# Side-chain replacements in a nanobody against an HTH IS21-type protein

The target is an HTH IS21-type domain-containing protein from Actinomycetota.

Target sequence: MELYQSIRNAVSKEGLSIRATAKEFKVHRREVRRALASAIPPERKTTIKMRPKLGPYESTIRAWLTEDLKVPKKQRHTATRIWQRLVDECGADVSVSAVRVMVRELRS

Starting nanobody, numbered sequentially along the chain: DVQLQESGGGLVQAGGSLRLSCAASGSISSFDVMGWWRQAPGKEREFVARIDLYGNTRLADSVKGRFTISIDSAENTLALQMNRLKPEDTAVYYCFALRGTIYWGQGTQVTVSS

Modelled complex:
Amino acid sequence: MELYQSIRNAVSKEGLSIRATAKEFKVHRREVRRALASAIPPERKTTIKMRPKLGPYESTIRAWLTEDLKVPKKQRHTATRIWQRLVDECGADVSVSAVRVMVRELRS
Amino acid sequence: DVQLQESGGGLVQAGGSLRLSCAASGSISSFDVMGWWRQAPGKEREFVARIDLYGNTRLADSVKGRFTISIDSAENTLALQMNRLKPEDTAVYYCFALRGTIYWGQGTQVTVSS
Repeated sequence: MELYQSIRNAVSKEGLSIRATAKEFKVHRREVRRALASAIPPERKTTIKMRPKLGPYESTIRAWLTEDLKVPKKQRHTATRIWQRLVDECGADVSVSAVRVMVRELRS
Repeated sequence: DVQLQESGGGLVQAGGSLRLSCAASGSISSFDVMGWWRQAPGKEREFVARIDLYGNTRLADSVKGRFTISIDSAENTLALQMNRLKPEDTAVYYCFALRGTIYWGQGTQVTVSS
């Protein structure tokens, strides 16, 4: 995985072509393409790696959901309430839909 | 327990610059998000800027192009560079940090005179 990250950085941050990156890292071009493909998940809105705006807030959402387990179900956060707190208290720039998906995943 | 301490506030003339700092009692790299809020007299607190652990920033529209938020790892501080200050930027500026819990500083006064 660290090799693949170095390959991705060479292409994305340093602007090297696939051919140049393969030569630099002494790997076949298909390995360069594999590294690029493995870091760019297809249309996955639900993972932290695919959600750069929401990912930094995952640990906070987990903490709030964990605190919910200490109170009666009627007092627990809805996903909309979590979203409202992220925007109002944490400066998040995220959609309520993204928060609903993450809350569903974290609860399962 | 996390403690946040702001510094760098003061009096500055309109058009001037000021740099705020926020020091944390532990490593600032441990926070998921850090940022700044401000409160002017008689108004509610207003979001100013935040930076996340990946370095992505968001600034309020009222300060875009004038303020820059950054982390100084060597000094273990969060910074807010404020350029082209206006009288309407006068407020108490609060540092905040997020790590499961939201932590607030006690605030530093910024006063911009004409």

All structures and binding outcomes described here come from computational prediction, not from measurement.

Round 1. L98F enlarges a CDR3 leucine that rests against target Y57, T60 and C90. Predicted affinity diminishes versus the reference, the best design so far and at this point the starting nanobody. The variant has no reliable bound pose. A rigid aromatic ring may fit poorly in the space that leucine fills between these residues.

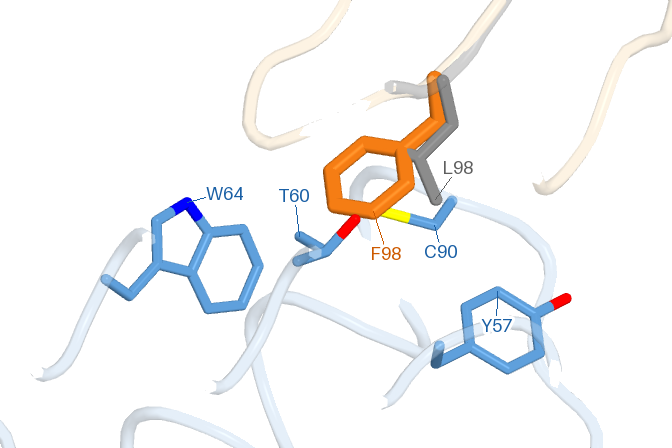
L98F overlaid on the reference pose near target Y57, T60, W64 and C90, with the old side chain gray, the new one orange and target residues blue. Throughout, dashed lines are the polar contacts of just the one model drawn; some don't hold up in repeat predictions, and the text doesn't count them.

Round 2. Y54W replaces a CDR2 tyrosine that lies against target P56. The modelled interaction loses strength against the reference, and its geometry is uncertain. Aromatic rings often pair well with proline, but this site may need the particular shape and polarity of tyrosine.

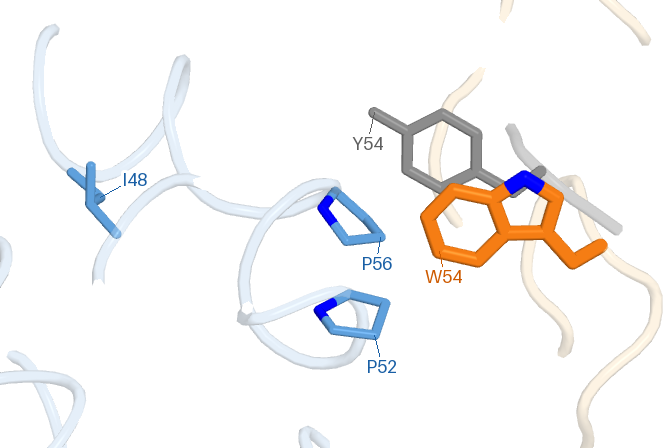
Y54W with target I48, P52 and P56.

Round 3. R50Q shortens a CDR2 arginine that hydrogen-bonds to target Y57 and to the backbone of G91, which it also packs against. With R50Q, the binder is expected to bind less tightly. No dependable pose emerges. Glutamine can donate hydrogen bonds, but probably lacks the reach to bridge these parts of the target.

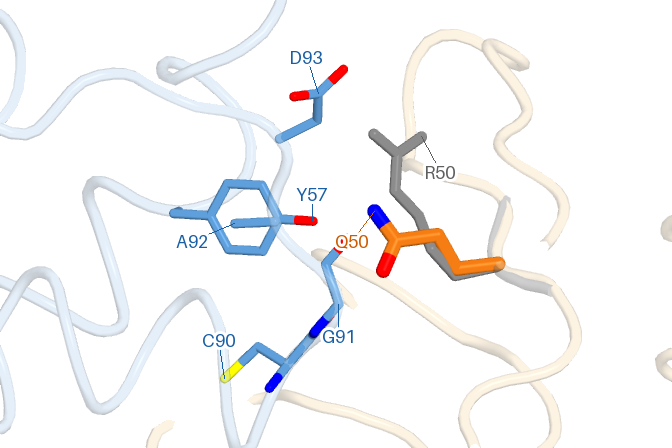
R50Q overlaid on the reference pose near target Y57, C90, G91, A92 and D93.

Round 4. V33M lengthens a CDR1 valine that touches target Y57. The variant's predicted binding underperforms the reference, and its placement is unresolved. Methionine is also nonpolar, so the likely difficulty is finding room for a longer chain beside the target's ring.

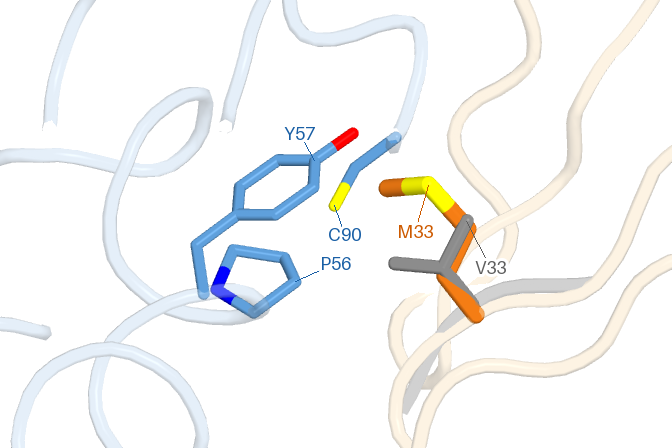
V33M overlaid on the reference pose near target P56, Y57 and C90.

Round 5. R58V replaces a CDR2 arginine that hydrogen-bonds to the backbone of target G91 and A92. Computed affinity falls below that of the reference, with no trustworthy pose. Valine's short hydrocarbon side chain cannot donate to the carbonyls of this target loop, which plausibly accounts for the loss.

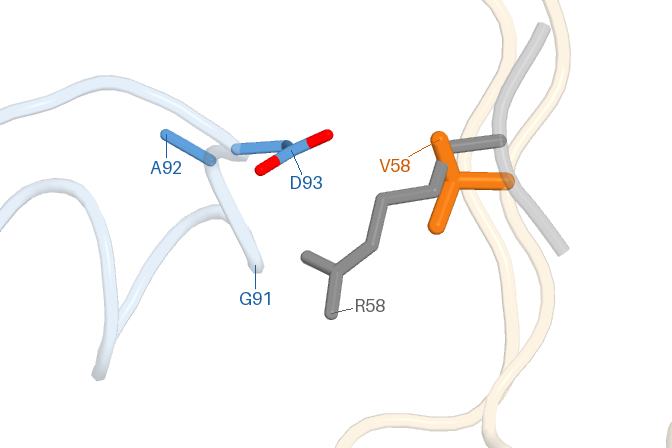
R58V with target G91, A92 and D93.

Round 6. D52W puts a large aromatic residue in place of a CDR2 aspartate that contacts target P56. The interaction is predicted to weaken relative to the reference. The model cannot place the variant with confidence, and the indole may be too bulky for the site.

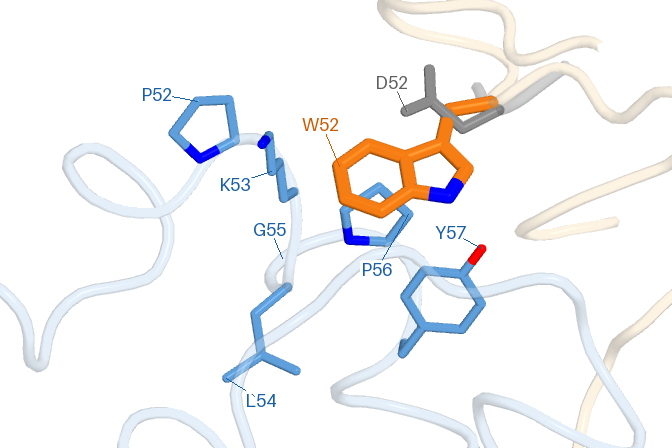
D52W overlaid on the reference pose near target P52 through Y57.

Round 7. D52L exchanges the same aspartate, beside target P56, for a nonpolar residue closer in size. With D52L, the binder is expected to bind less tightly than the reference, again without a settled pose. Bulk alone now seems an incomplete explanation. The carboxylate may matter, perhaps by supporting the shape of CDR2.

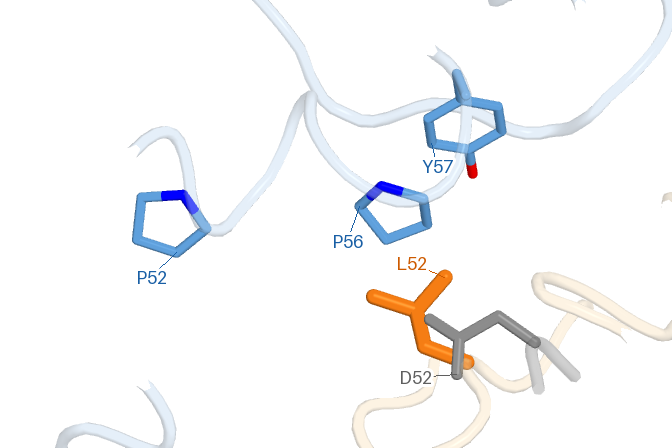
D52L with target P52, P56 and Y57.

Round 8. D32N neutralizes a CDR1 aspartate that packs against target P56 and hydrogen-bonds to S59. The variant's predicted binding outperforms the reference, and D32N is carried forward. Binder N32 still touches P56 but lacks the S59 bond in this model, while the backbone of binder G100 gains a hydrogen bond to target T60. Removing the charge while keeping the size may let CDR1 and CDR3 sit better on the target helix.

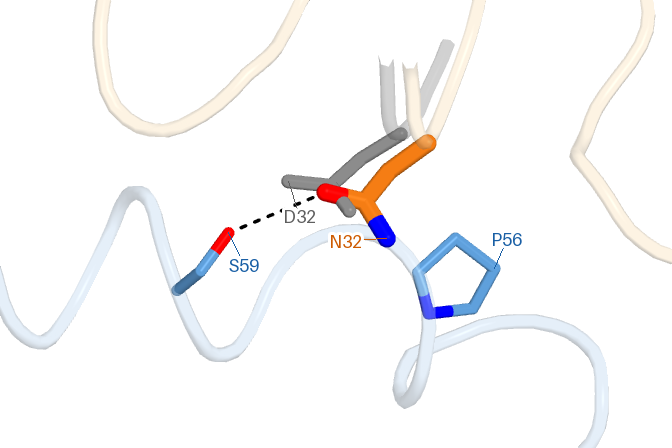
D32N with target P56 and S59.

Round 9. D52M, made on the new reference, replaces the CDR2 aspartate at target P56 with a flexible nonpolar chain. Predicted affinity drops sharply, and no credible pose is found. Flexibility apparently does not make up for losing a small, charged side chain.

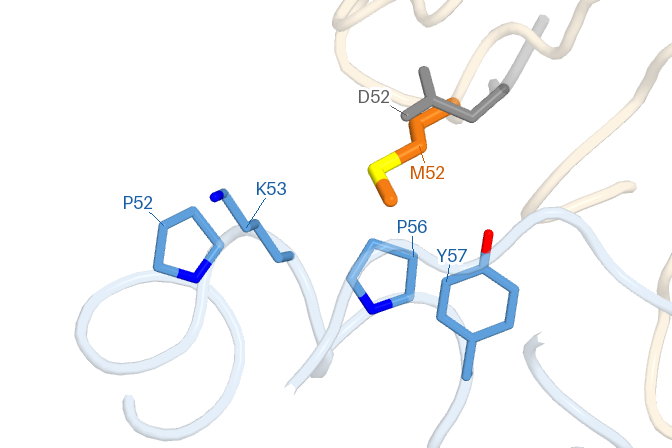
D52M with target P52, K53, P56 and Y57.

Round 10. D52W is tested again at the contact with target P56, now alongside binder N32. The modelled interaction loses much of the reference's strength, and the pose remains undetermined. The results with tryptophan, leucine and methionine together suggest that this position needs aspartate's compactness, its polarity or both.

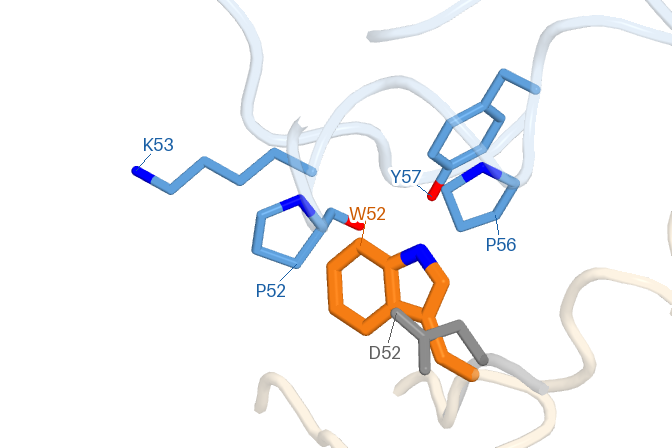
D52W overlaid on the reference pose near target P52, K53, P56 and Y57.

Round 11. R58Y places a tyrosine where the CDR2 arginine hydrogen-bonds to the backbone of target G91 and A92. With R58Y, the binder is expected to bind far less tightly than the reference. Its pose is unreliable. As with valine, the likely cause is the loss of a long, flexible, positively charged donor, for which a hydroxyl on a rigid ring is a poor substitute.

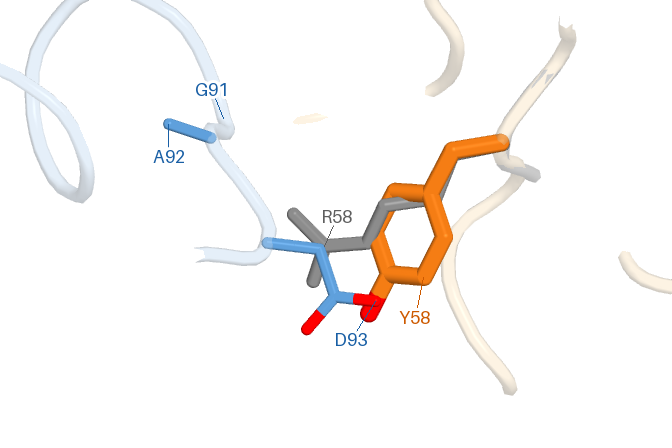
R58Y with target G91, A92 and D93.

Round 12. F96W enlarges a phenylalanine at the base of CDR3 that contacts target C90 in the reference. The variant's computed binding surpasses the reference, so F96W joins D32N. Binder W96 keeps the C90 contact, and the backbone of binder G100 gains a hydrogen bond to target S59. Meanwhile, binder W37 loses its contact with target D88, and binder I102 loses its contact with target E89. The broader ring may cover C90 more fully and shift the fit toward the helix carrying S59.

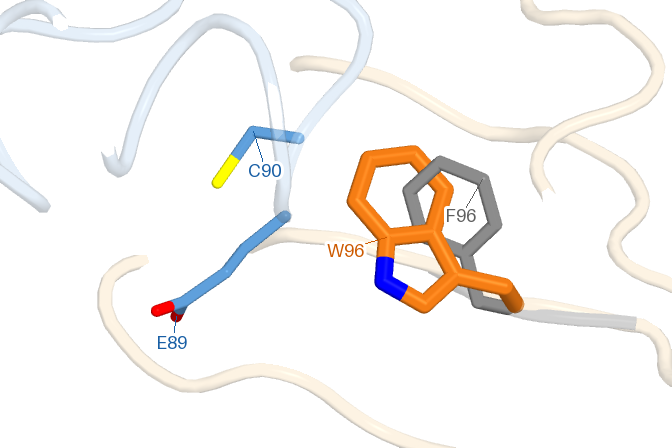
F96W with target E89 and C90, the earlier binder overlaid on the new pose.

Round 13. V33L extends the CDR1 valine that meets target Y57 by one carbon. Predicted affinity is greatly diminished versus the reference, and the complex has no well-defined arrangement. Together with the methionine result, this suggests that the space beside Y57 suits a short, branched side chain.

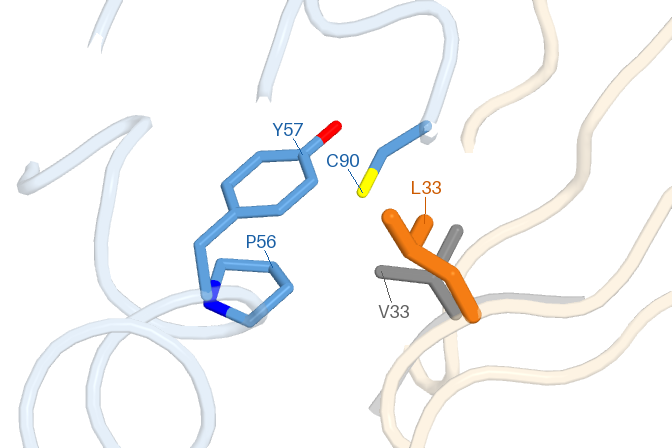
V33L with target P56, Y57 and C90.

Round 14. I102S replaces a CDR3 isoleucine that by now only grazes target C90. The modelled interaction gains a great deal of strength over the reference, and I102S is kept along with D32N and F96W. Binder S102 makes no lasting contact with the target, so direct contacts do not explain the gain. A small polar residue may relieve crowding near binder W96 or suit an exposed position better.

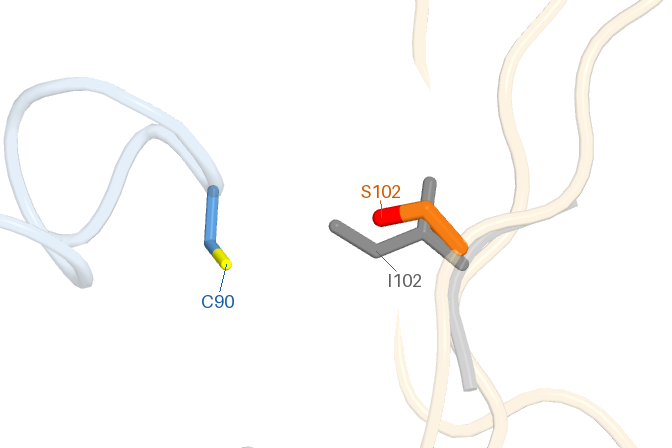
I102S with target C90.

Round 15. N32D restores the original CDR1 aspartate in place of an asparagine that, in the current reference, touches target P56 and hydrogen-bonds to S59. With N32D, the binder is expected to bind much less tightly. Binder D32 keeps both interactions, but binder L53 loses contact with target P56, and the backbone bond from binder G100 to target T60 disappears. This mirrors round 8 and suggests that the negative charge disturbs how the neighboring loops sit.

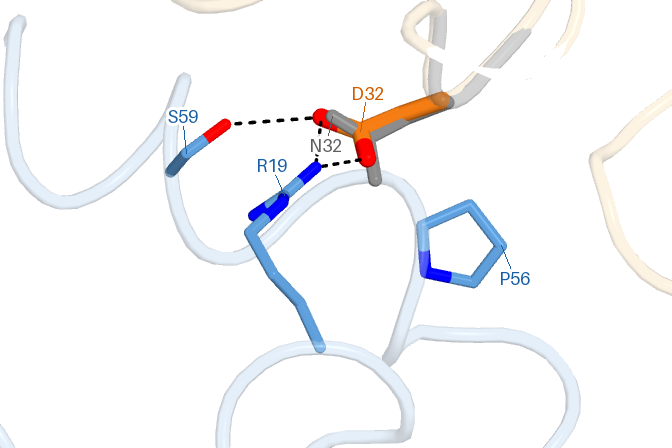
N32D with target R19, P56 and S59, the earlier binder overlaid on the new pose.

Round 16. L53K introduces a positive charge at a CDR2 leucine that lies against target P56. The variant's predicted binding falls far short of the reference. Binder K53 holds no stable contact with the target. The charged chain probably favors solvent, giving up leucine's nonpolar contact with the proline ring.

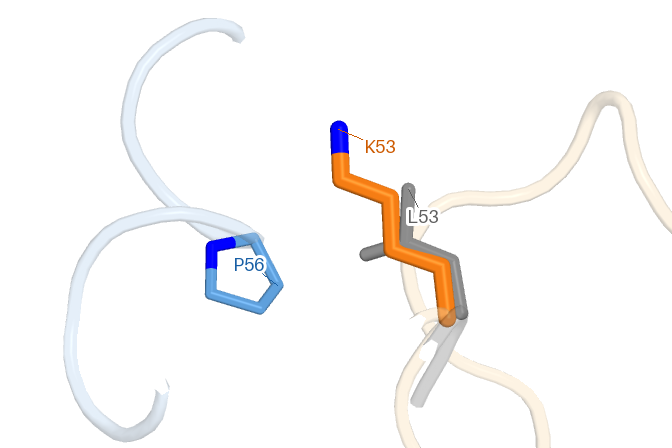
L53K with target P56.

Round 17. Y54F removes the hydroxyl from the CDR2 tyrosine that rests on target P56. Computed affinity declines steeply from the reference, and no convincing pose is obtained. Neither phenylalanine nor tryptophan stands in for tyrosine, which points to a role for the hydroxyl. The modelled contacts show no hydrogen bond from it to the target, however, and leave the loss unexplained.

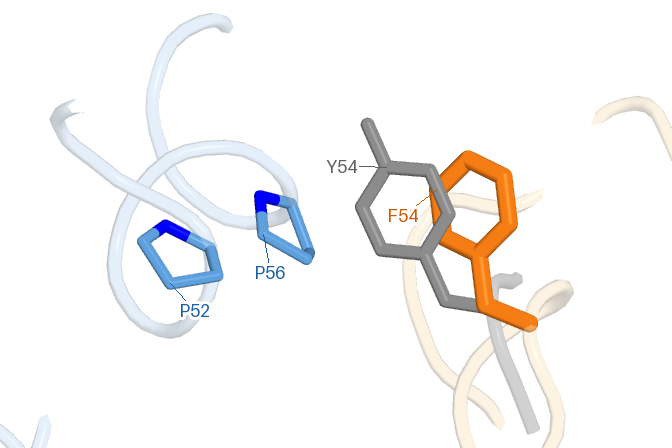
Y54F overlaid on the reference pose near target P52 and P56.

The best design overall is D32N/F96W/I102S, from round 14. It is predicted to bind far more strongly than the starting nanobody, and its interface is modelled with confidence.

Final sequence: DVQLQESGGGLVQAGGSLRLSCAASGSISSFNVMGWWRQAPGKEREFVARIDLYGNTRLADSVKGRFTISIDSAENTLALQMNRLKPEDTAVYYCWALRGTSYWGQGTQVTVSS

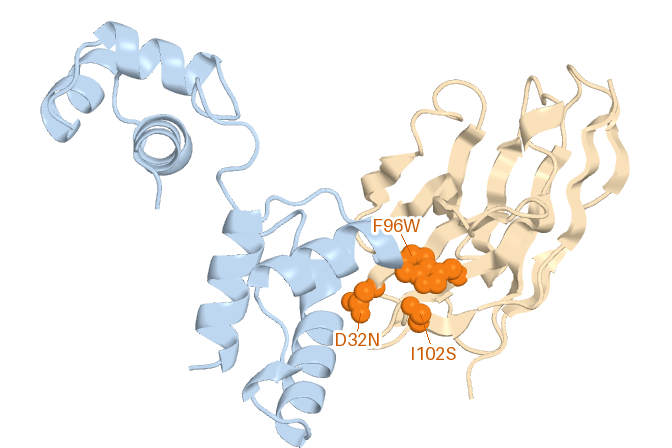
The final complex, with the target pale blue, the binder pale orange and the side chains that differ from the start as orange spheres.

The predictions favor a binder that covers two neighboring parts of the target. The first is the helical stretch from P56 to T60. Target P56 is surrounded by binder N32, D52, L53 and Y54, where the preferred side chains are, respectively, a neutral amide, a small acid, a nonpolar chain and tyrosine itself. Target Y57 is met by compact aliphatic residues, binder V33 and L98. Target S59 hydrogen-bonds to binder N32, and target T60 to the backbone of binder G100.

The second part runs from target E89 into the loop at G91. Target C90 is covered by binder L98, W96 and framework W37, with tryptophan favored over phenylalanine at 96. Binder W37 also touches target E89, and framework F47 lies against target G91. The G91 backbone appears to call for long, positively charged donors, supplied by binder R50 and R58, with R50 also reaching target Y57. At binder position 102, serine is favored over isoleucine even without a steady target contact.

On the binder, the predictions argue against a negative charge at 32, larger side chains at 33 and 98, nonpolar residues at 52, lysine at 53, other aromatics at 54, and the loss of arginine at 50 or 58.